# Fitting a minibinder around a loop tryptophan

A tryptophan sits on a loop of our target, a DUF3630 domain-containing protein from Pseudomonadota. The site around it takes in acidic and aromatic strand residues, a short helix and neighboring loops. A 92-residue minibinder meets this surface mainly with its third and fourth helices.

Target sequence: MTSPVRFRVRPVFHGSDLLVEVLDDHRAADFPDVAAILQDALHSARVPHPDGLDDPTVALSQDRYFSYWTYDRGRYEIDDDIWALFVTASTDNASVVADIERALVSTGKFAKEDVDASA

Starting binder: PSAEEIEEAIEKIVDYLVKKAEENKDNVEAFLEPFDKVTDDEELIDKFRKIFLFYVITGNEKLFRNILKKKFERLVKMGKVDLVLKIYEAIQ

The predicted pose of the binder on its target:
């Protein structure tokens, strides 16, 4: 009995930008490949990280994996460390995050976490 | 605090830590001193230890600075802004 992976779309603290936060164990062996899912859905291409954080020495030393992606409506970062997986966008934030949410949900493998809605 | 105040605090913390690491390449405990003052979270302290060791091994100051900055930004994203501000006060 396998439940969909939970994720949340929420504002950053102390700001108005939205971020995507995966809520389940993204390091599990059968965890869906978020990068591949977004690449397929958005027709995105991987580009060098603007801060060089995709350097293999960062992954080896920090157990933290960055990738940076561009598509026709913007750019996004996948930031994967043992504690959390975030997908963020520094430009065109609302539209890029909405595209990411739709891509994840459309797979049937992800479910957006309900906000506390007295409903 | 405002987003601008948090960004400024992070920038000053990173500047301080880069200088501390440059001056103390053989002394990880000197680098970790501000963290030891403000938290007992050994897993978090170990993450910063690994960041220091990255700098010692590679000598790549620019990437070290970017890793540090990104780490503090992640702490804020995880709701730990109070911890970031305590670290900022500890380096004053």

All structures and binding effects here are model predictions, so experiments could tell a different story. Each trial makes one swap in the template, meaning the best binder so far.

## The W83 and H14 loops

Binder E43, on helix 3, rests against that tryptophan, the target's W83. Does E43D confer improved recognition of the target? No, predicted recognition is about the same, and the template stays. The shorter aspartate only grazes W83, suggesting that this contact matters little.

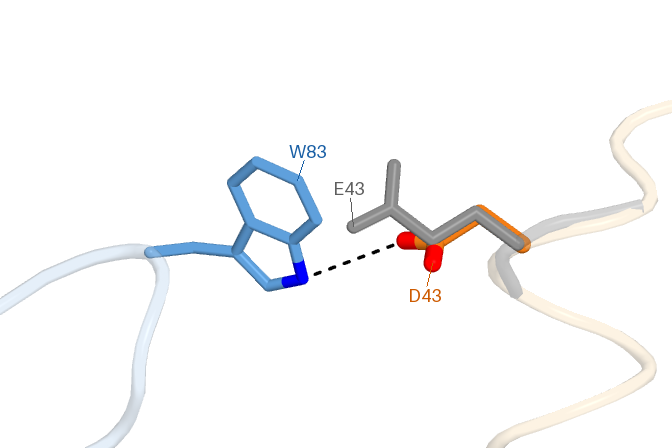
E43D beside target W83, with the old side chain gray, the new one orange and the target's residues blue. Here and below, any dashes link polar atoms that lie close in one sampled model; the discussion ignores those that don't recur across predictions.

On helix 5, binder V81 touches the target's H14. Would V81F hurt how the binder sticks? No, likely no real effect, so valine stays. The ring reaches target F13 as well as H14, and binder A3 also meets H14, but the extra contact brings no predicted gain.

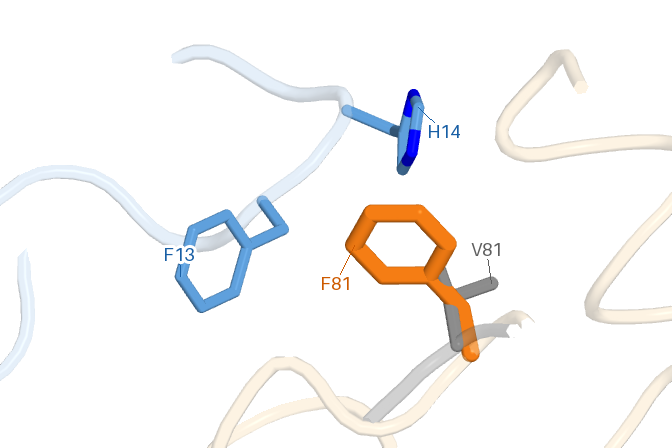
V81F with target F13 and H14.

## Helix 4 and the target's R64

Binder K70 lies against target L53 and F66 and forms a salt bridge with E77. Is the K70R variant going to bind worse? Yes, worse, by prediction. Arginine keeps those contacts, adding a salt bridge to target D79 and a backbone hydrogen bond with R64. It also brings its positive charge near R64's, and that repulsion may outweigh the additions.

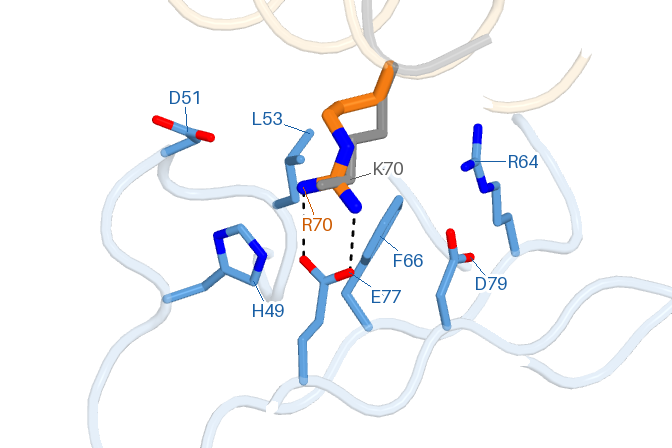
K70R among target L53, R64, F66, E77 and D79.

Binder K71 sits close to the same positively charged R64. Does the K71L variant hold on more tightly? Seemingly yes: modelled binding improves, and K71L joins the template. Leucine settles against target W83. The swap probably helps by removing a repulsion while giving the indole ring a hydrophobic partner, though the trial cannot separate the two effects.

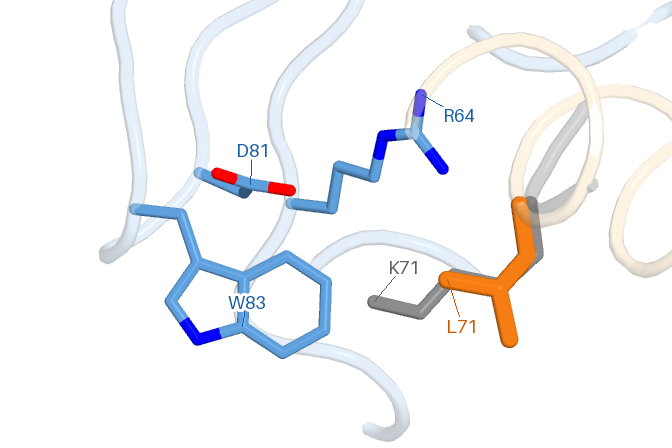
K71L with target R64, D81 and W83.

## The target's short helix

Binder F54, on helix 3, lays its ring against target T57 and S61. How does F54K look for binding? Very poor: predicted binding deteriorates sharply. The variant has no reliable placement on the target, so its contacts cannot be read. A flexible, charged chain is presumably a bad substitute for a flat, nonpolar ring.

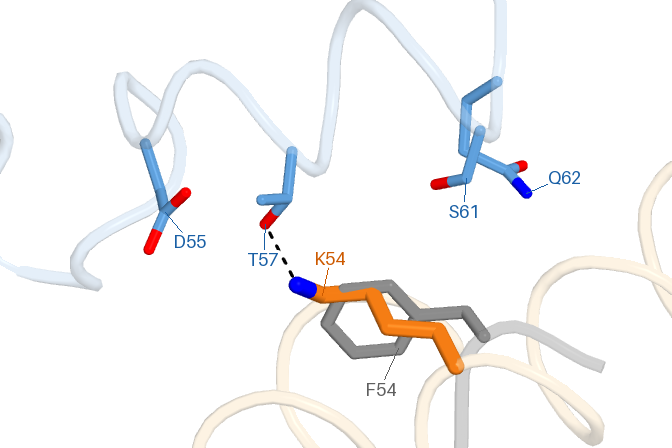
F54K with target D55, T57, S61 and Q62.

Binder L63, on helix 4, nestles among the target's loop residues G52, L53 and D55 and its helical V58. Would the L63Y variant bind better or worse than the template? Far worse, the prediction says. No trustworthy bound arrangement emerges, perhaps because tyrosine is too bulky for this niche.

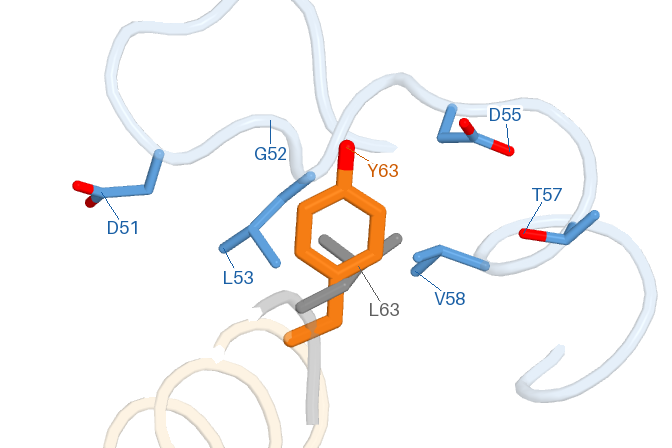
L63Y among target G52, L53, D55 and V58.

## Helix 3 beside the tryptophan

Binder K47 leans on target W83. Does K47E improve recognition? No, computed recognition worsens greatly, and the binder's position becomes uncertain. One plausible cause is the new negative charge near the target's acidic D81.

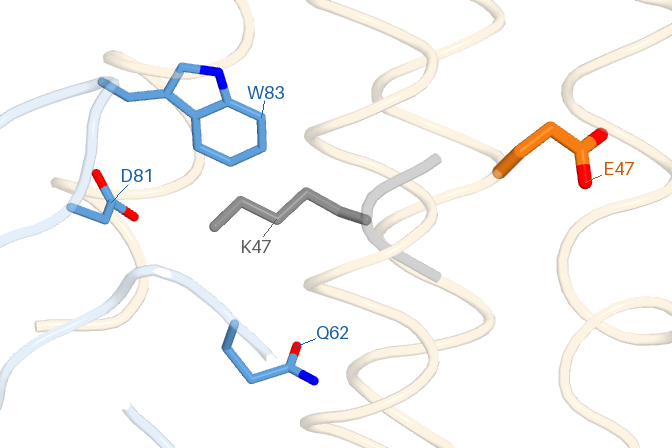
K47E, laid onto the template's pose, with target Q62, D81 and W83.

In the current template, binder E43 both touches target W83 and hydrogen-bonds to it. Would E43P hurt binding? No, little effect is expected, and the template is unchanged. Proline makes no lasting target contact, while binder K47 gains a salt bridge to target D81. Again, the glutamate looks dispensable.

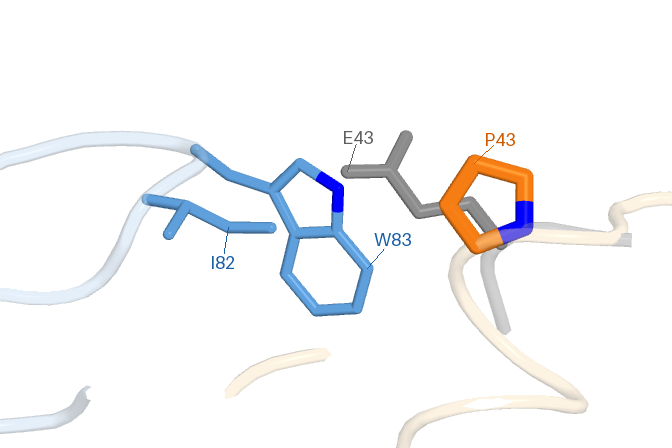
E43P near target I82 and W83.

## Nonpolar contacts across the site

Back at binder L63, the partners are target G52, L53, D55 and V58. Is the L63N variant going to bind worse? Yes, it is predicted to be much worse. Asparagine only brushes G52, D55 and V58. Elsewhere, binder E43 and R74 slip off target W83, although K47 pairs with target D81. Taken with the tyrosine result, this suggests that both size and hydrophobicity matter at position 63.

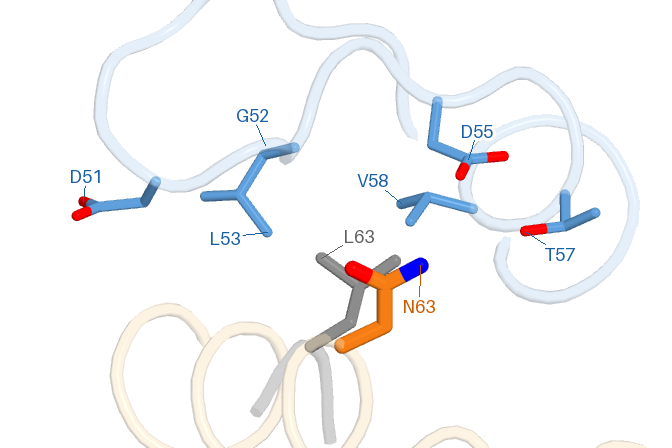
L63N among target G52, L53, D55 and V58.

Binder V81 still rests on target H14. Does the V81I variant hold on more tightly? Seemingly not; its modelled grip stays similar, and valine remains. Isoleucine keeps the H14 contact, while binder E43 loses its packing against target W83. Position 81 appears to tolerate nonpolar side chains of different sizes.

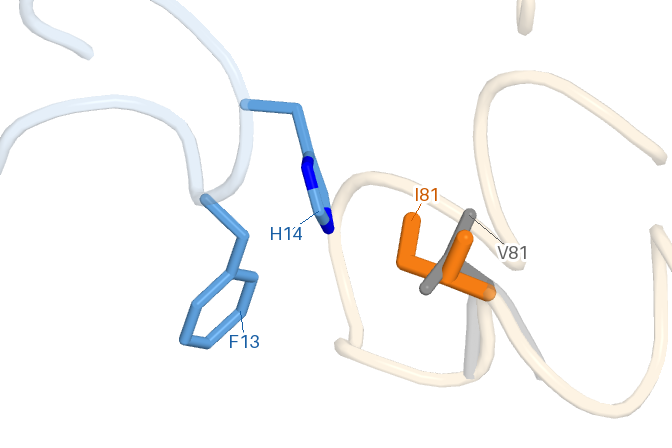
V81I with target F13 and H14.

Binder L44, on helix 3, presses against target W83. How does L44E look for binding? Poor; computed binding deteriorates. Glutamate hardly reaches the tryptophan, and binder L71 and R74 lose their contacts with it too. The leucine probably helps hold together a hydrophobic cradle for the ring.

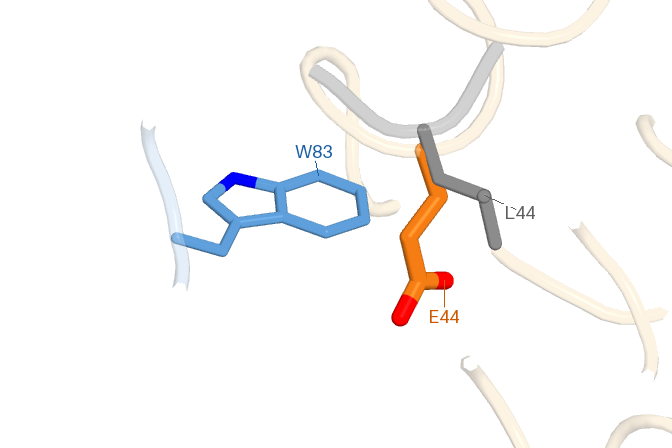
L44E beside target W83.

Binder F54 covers T57 and S61 on the target's helix. Would the F54W variant bind better or worse than the template? Far worse, as modelled. Tryptophan touches both residues and even adds a hydrogen bond to T57, so the contacts do not explain the loss. The larger ring may simply fit less comfortably.

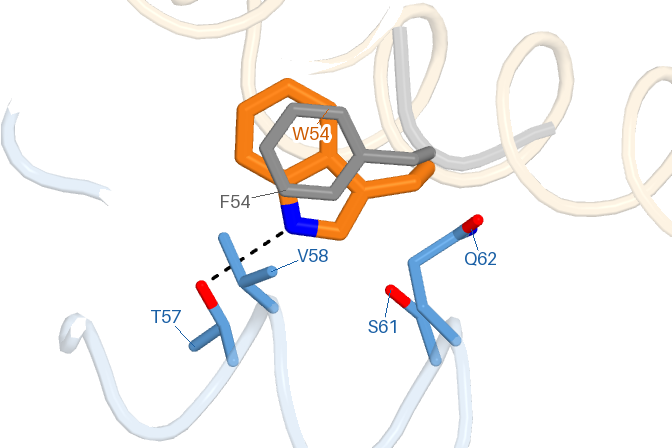
F54W against target T57, V58, S61 and Q62.

On helix 4, binder M78 spans the target's aromatic W83 and F86. Does M78G confer improved recognition? No, predicted recognition worsens. Glycine gives up both contacts and only skims target F13. Binder E43 also lets go of W83 and binder R74 loses its hydrogen bond to the target's D79 backbone, though K47 gains its bridge to D81. Lost packing is the likely cause, and glycine may also loosen the helix.

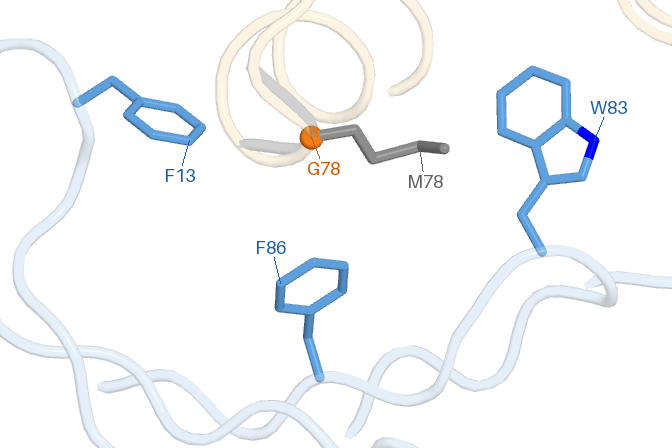
M78G with target F13, W83 and F86.

## The D51 loop and adjoining helix

Binder N66 touches target D51 and hydrogen-bonds to its backbone. Would N66T hurt how the binder sticks? Yes, it is predicted to hurt badly. Threonine contacts target L53 instead, and the hydrogen bond disappears. Its short, branched side chain probably cannot reach where the asparagine amide does.

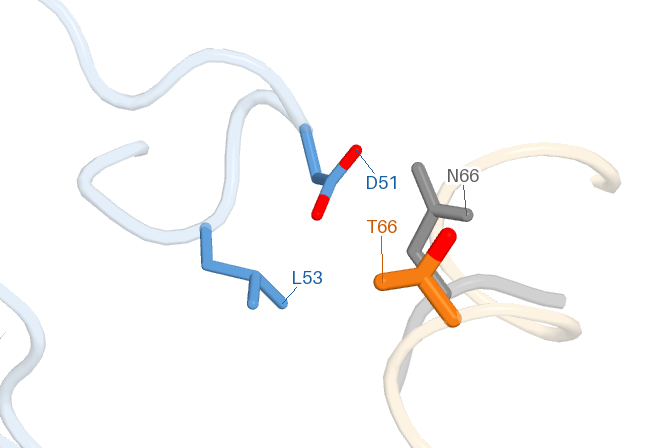
N66T with target D51 and L53.

Returning to binder F54 and its target partners T57 and S61, is the F54R variant going to bind worse? Yes, far worse in the prediction. Arginine keeps only T57, and binder L63 loses target G52. Binder K50 trades its backbone hydrogen bond with target Q62 for contact with S61, while binder K47 picks up Q62 and D81. These shifts apparently cannot replace the fit of the phenyl ring.

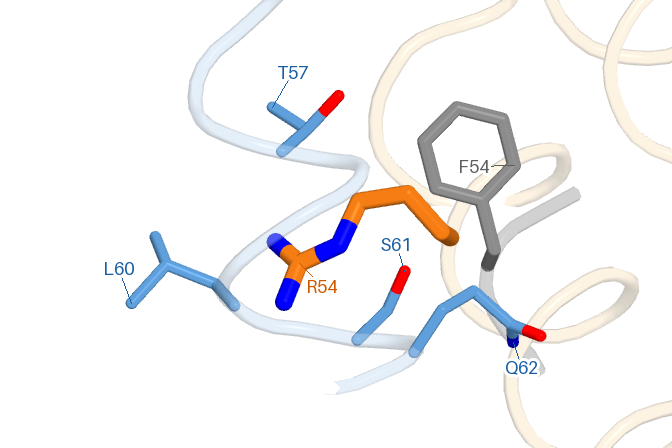
F54R against target T57, L60, S61 and Q62.

## Helix 4 at the tryptophan and its flanking strands

Binder L75 makes only glancing contact with target W83. Does the L75K variant hold on more tightly? Seemingly not; its computed grip loosens. Lysine does lie against W83, and binder K47 bridges to target D81, but binder R74 loses W83 and binder F54 loses target T57. A charge in this nonpolar cluster may disturb how the binder sits.

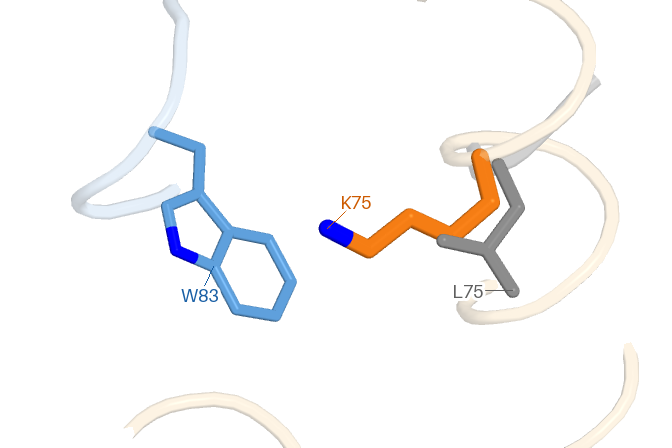
L75K beside target W83.

Binder R74 forms salt bridges with target D79 and D81 and hydrogen-bonds to the backbones of D79 and A84. It also touches the target's D81, W83, A84, F86 and like-charged R64. How does R74K look for binding? Promising: predicted binding improves, and R74K enters the template.

Lysine keeps both salt bridges and the A84 hydrogen bond, and lies against D79, D81, A84 and F86. It no longer presses on R64, though the charges remain close. The D79 backbone bond and the W83 contact go, as do binder E43's links to W83. The contacts alone do not explain the gain, but the slimmer lysine may fit more easily beside R64.

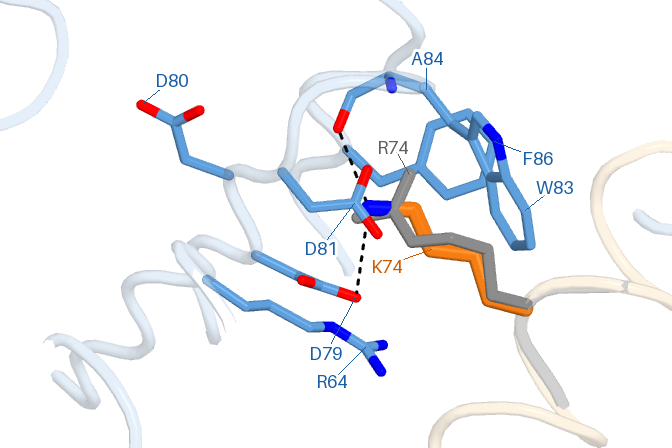
R74K among target R64, D79, D81, W83, A84 and F86.

## The whole interface

The best design carries K71L and R74K and is predicted to bind far better than the starting binder, with a confidently modelled interface.

Final binder: PSAEEIEEAIEKIVDYLVKKAEENKDNVEAFLEPFDKVTDDEELIDKFRKIFLFYVITGNEKLFRNILKKLFEKLVKMGKVDLVLKIYEAIQ

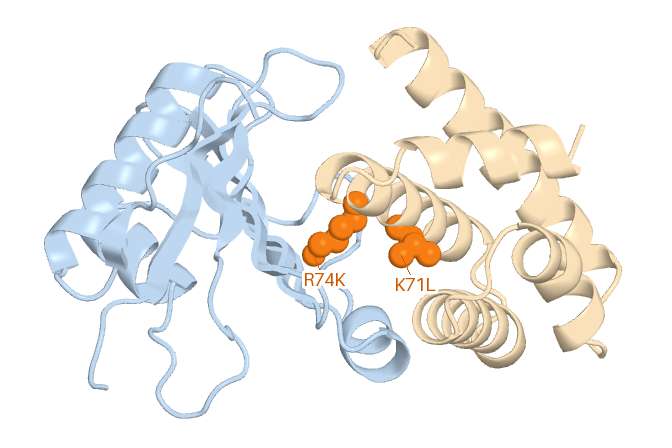
The final complex, with the target pale blue, the binder pale orange and the side chains changed by K71L and R74K as orange spheres.

The predictions favor a nonpolar cradle for the target's W83, built from binder L44, L71, L75 and M78, with M78 also reaching target F86. Binder K47 lies alongside the ring. They disfavor glutamate at 44 or 47, lysine at 71 or 75, and glycine at 78.

At the target's short helix and D51 loop, the predictions are especially particular. They favor phenylalanine at binder position 54, leucine at 63, and asparagine at 66 for its hydrogen bond to the target's backbone. Every replacement tried at these positions, whether larger, smaller or charged, carries a large predicted cost.

Facing the target's acidic E77, D79 and D81, they favor lysine over arginine at binder positions 70 and 74, possibly because the target's own R64 is so close. Binder positions 43 and 81 accept the swaps tried with little predicted change. Across this site, matching side-chain shape and charge appears to matter more than adding contacts.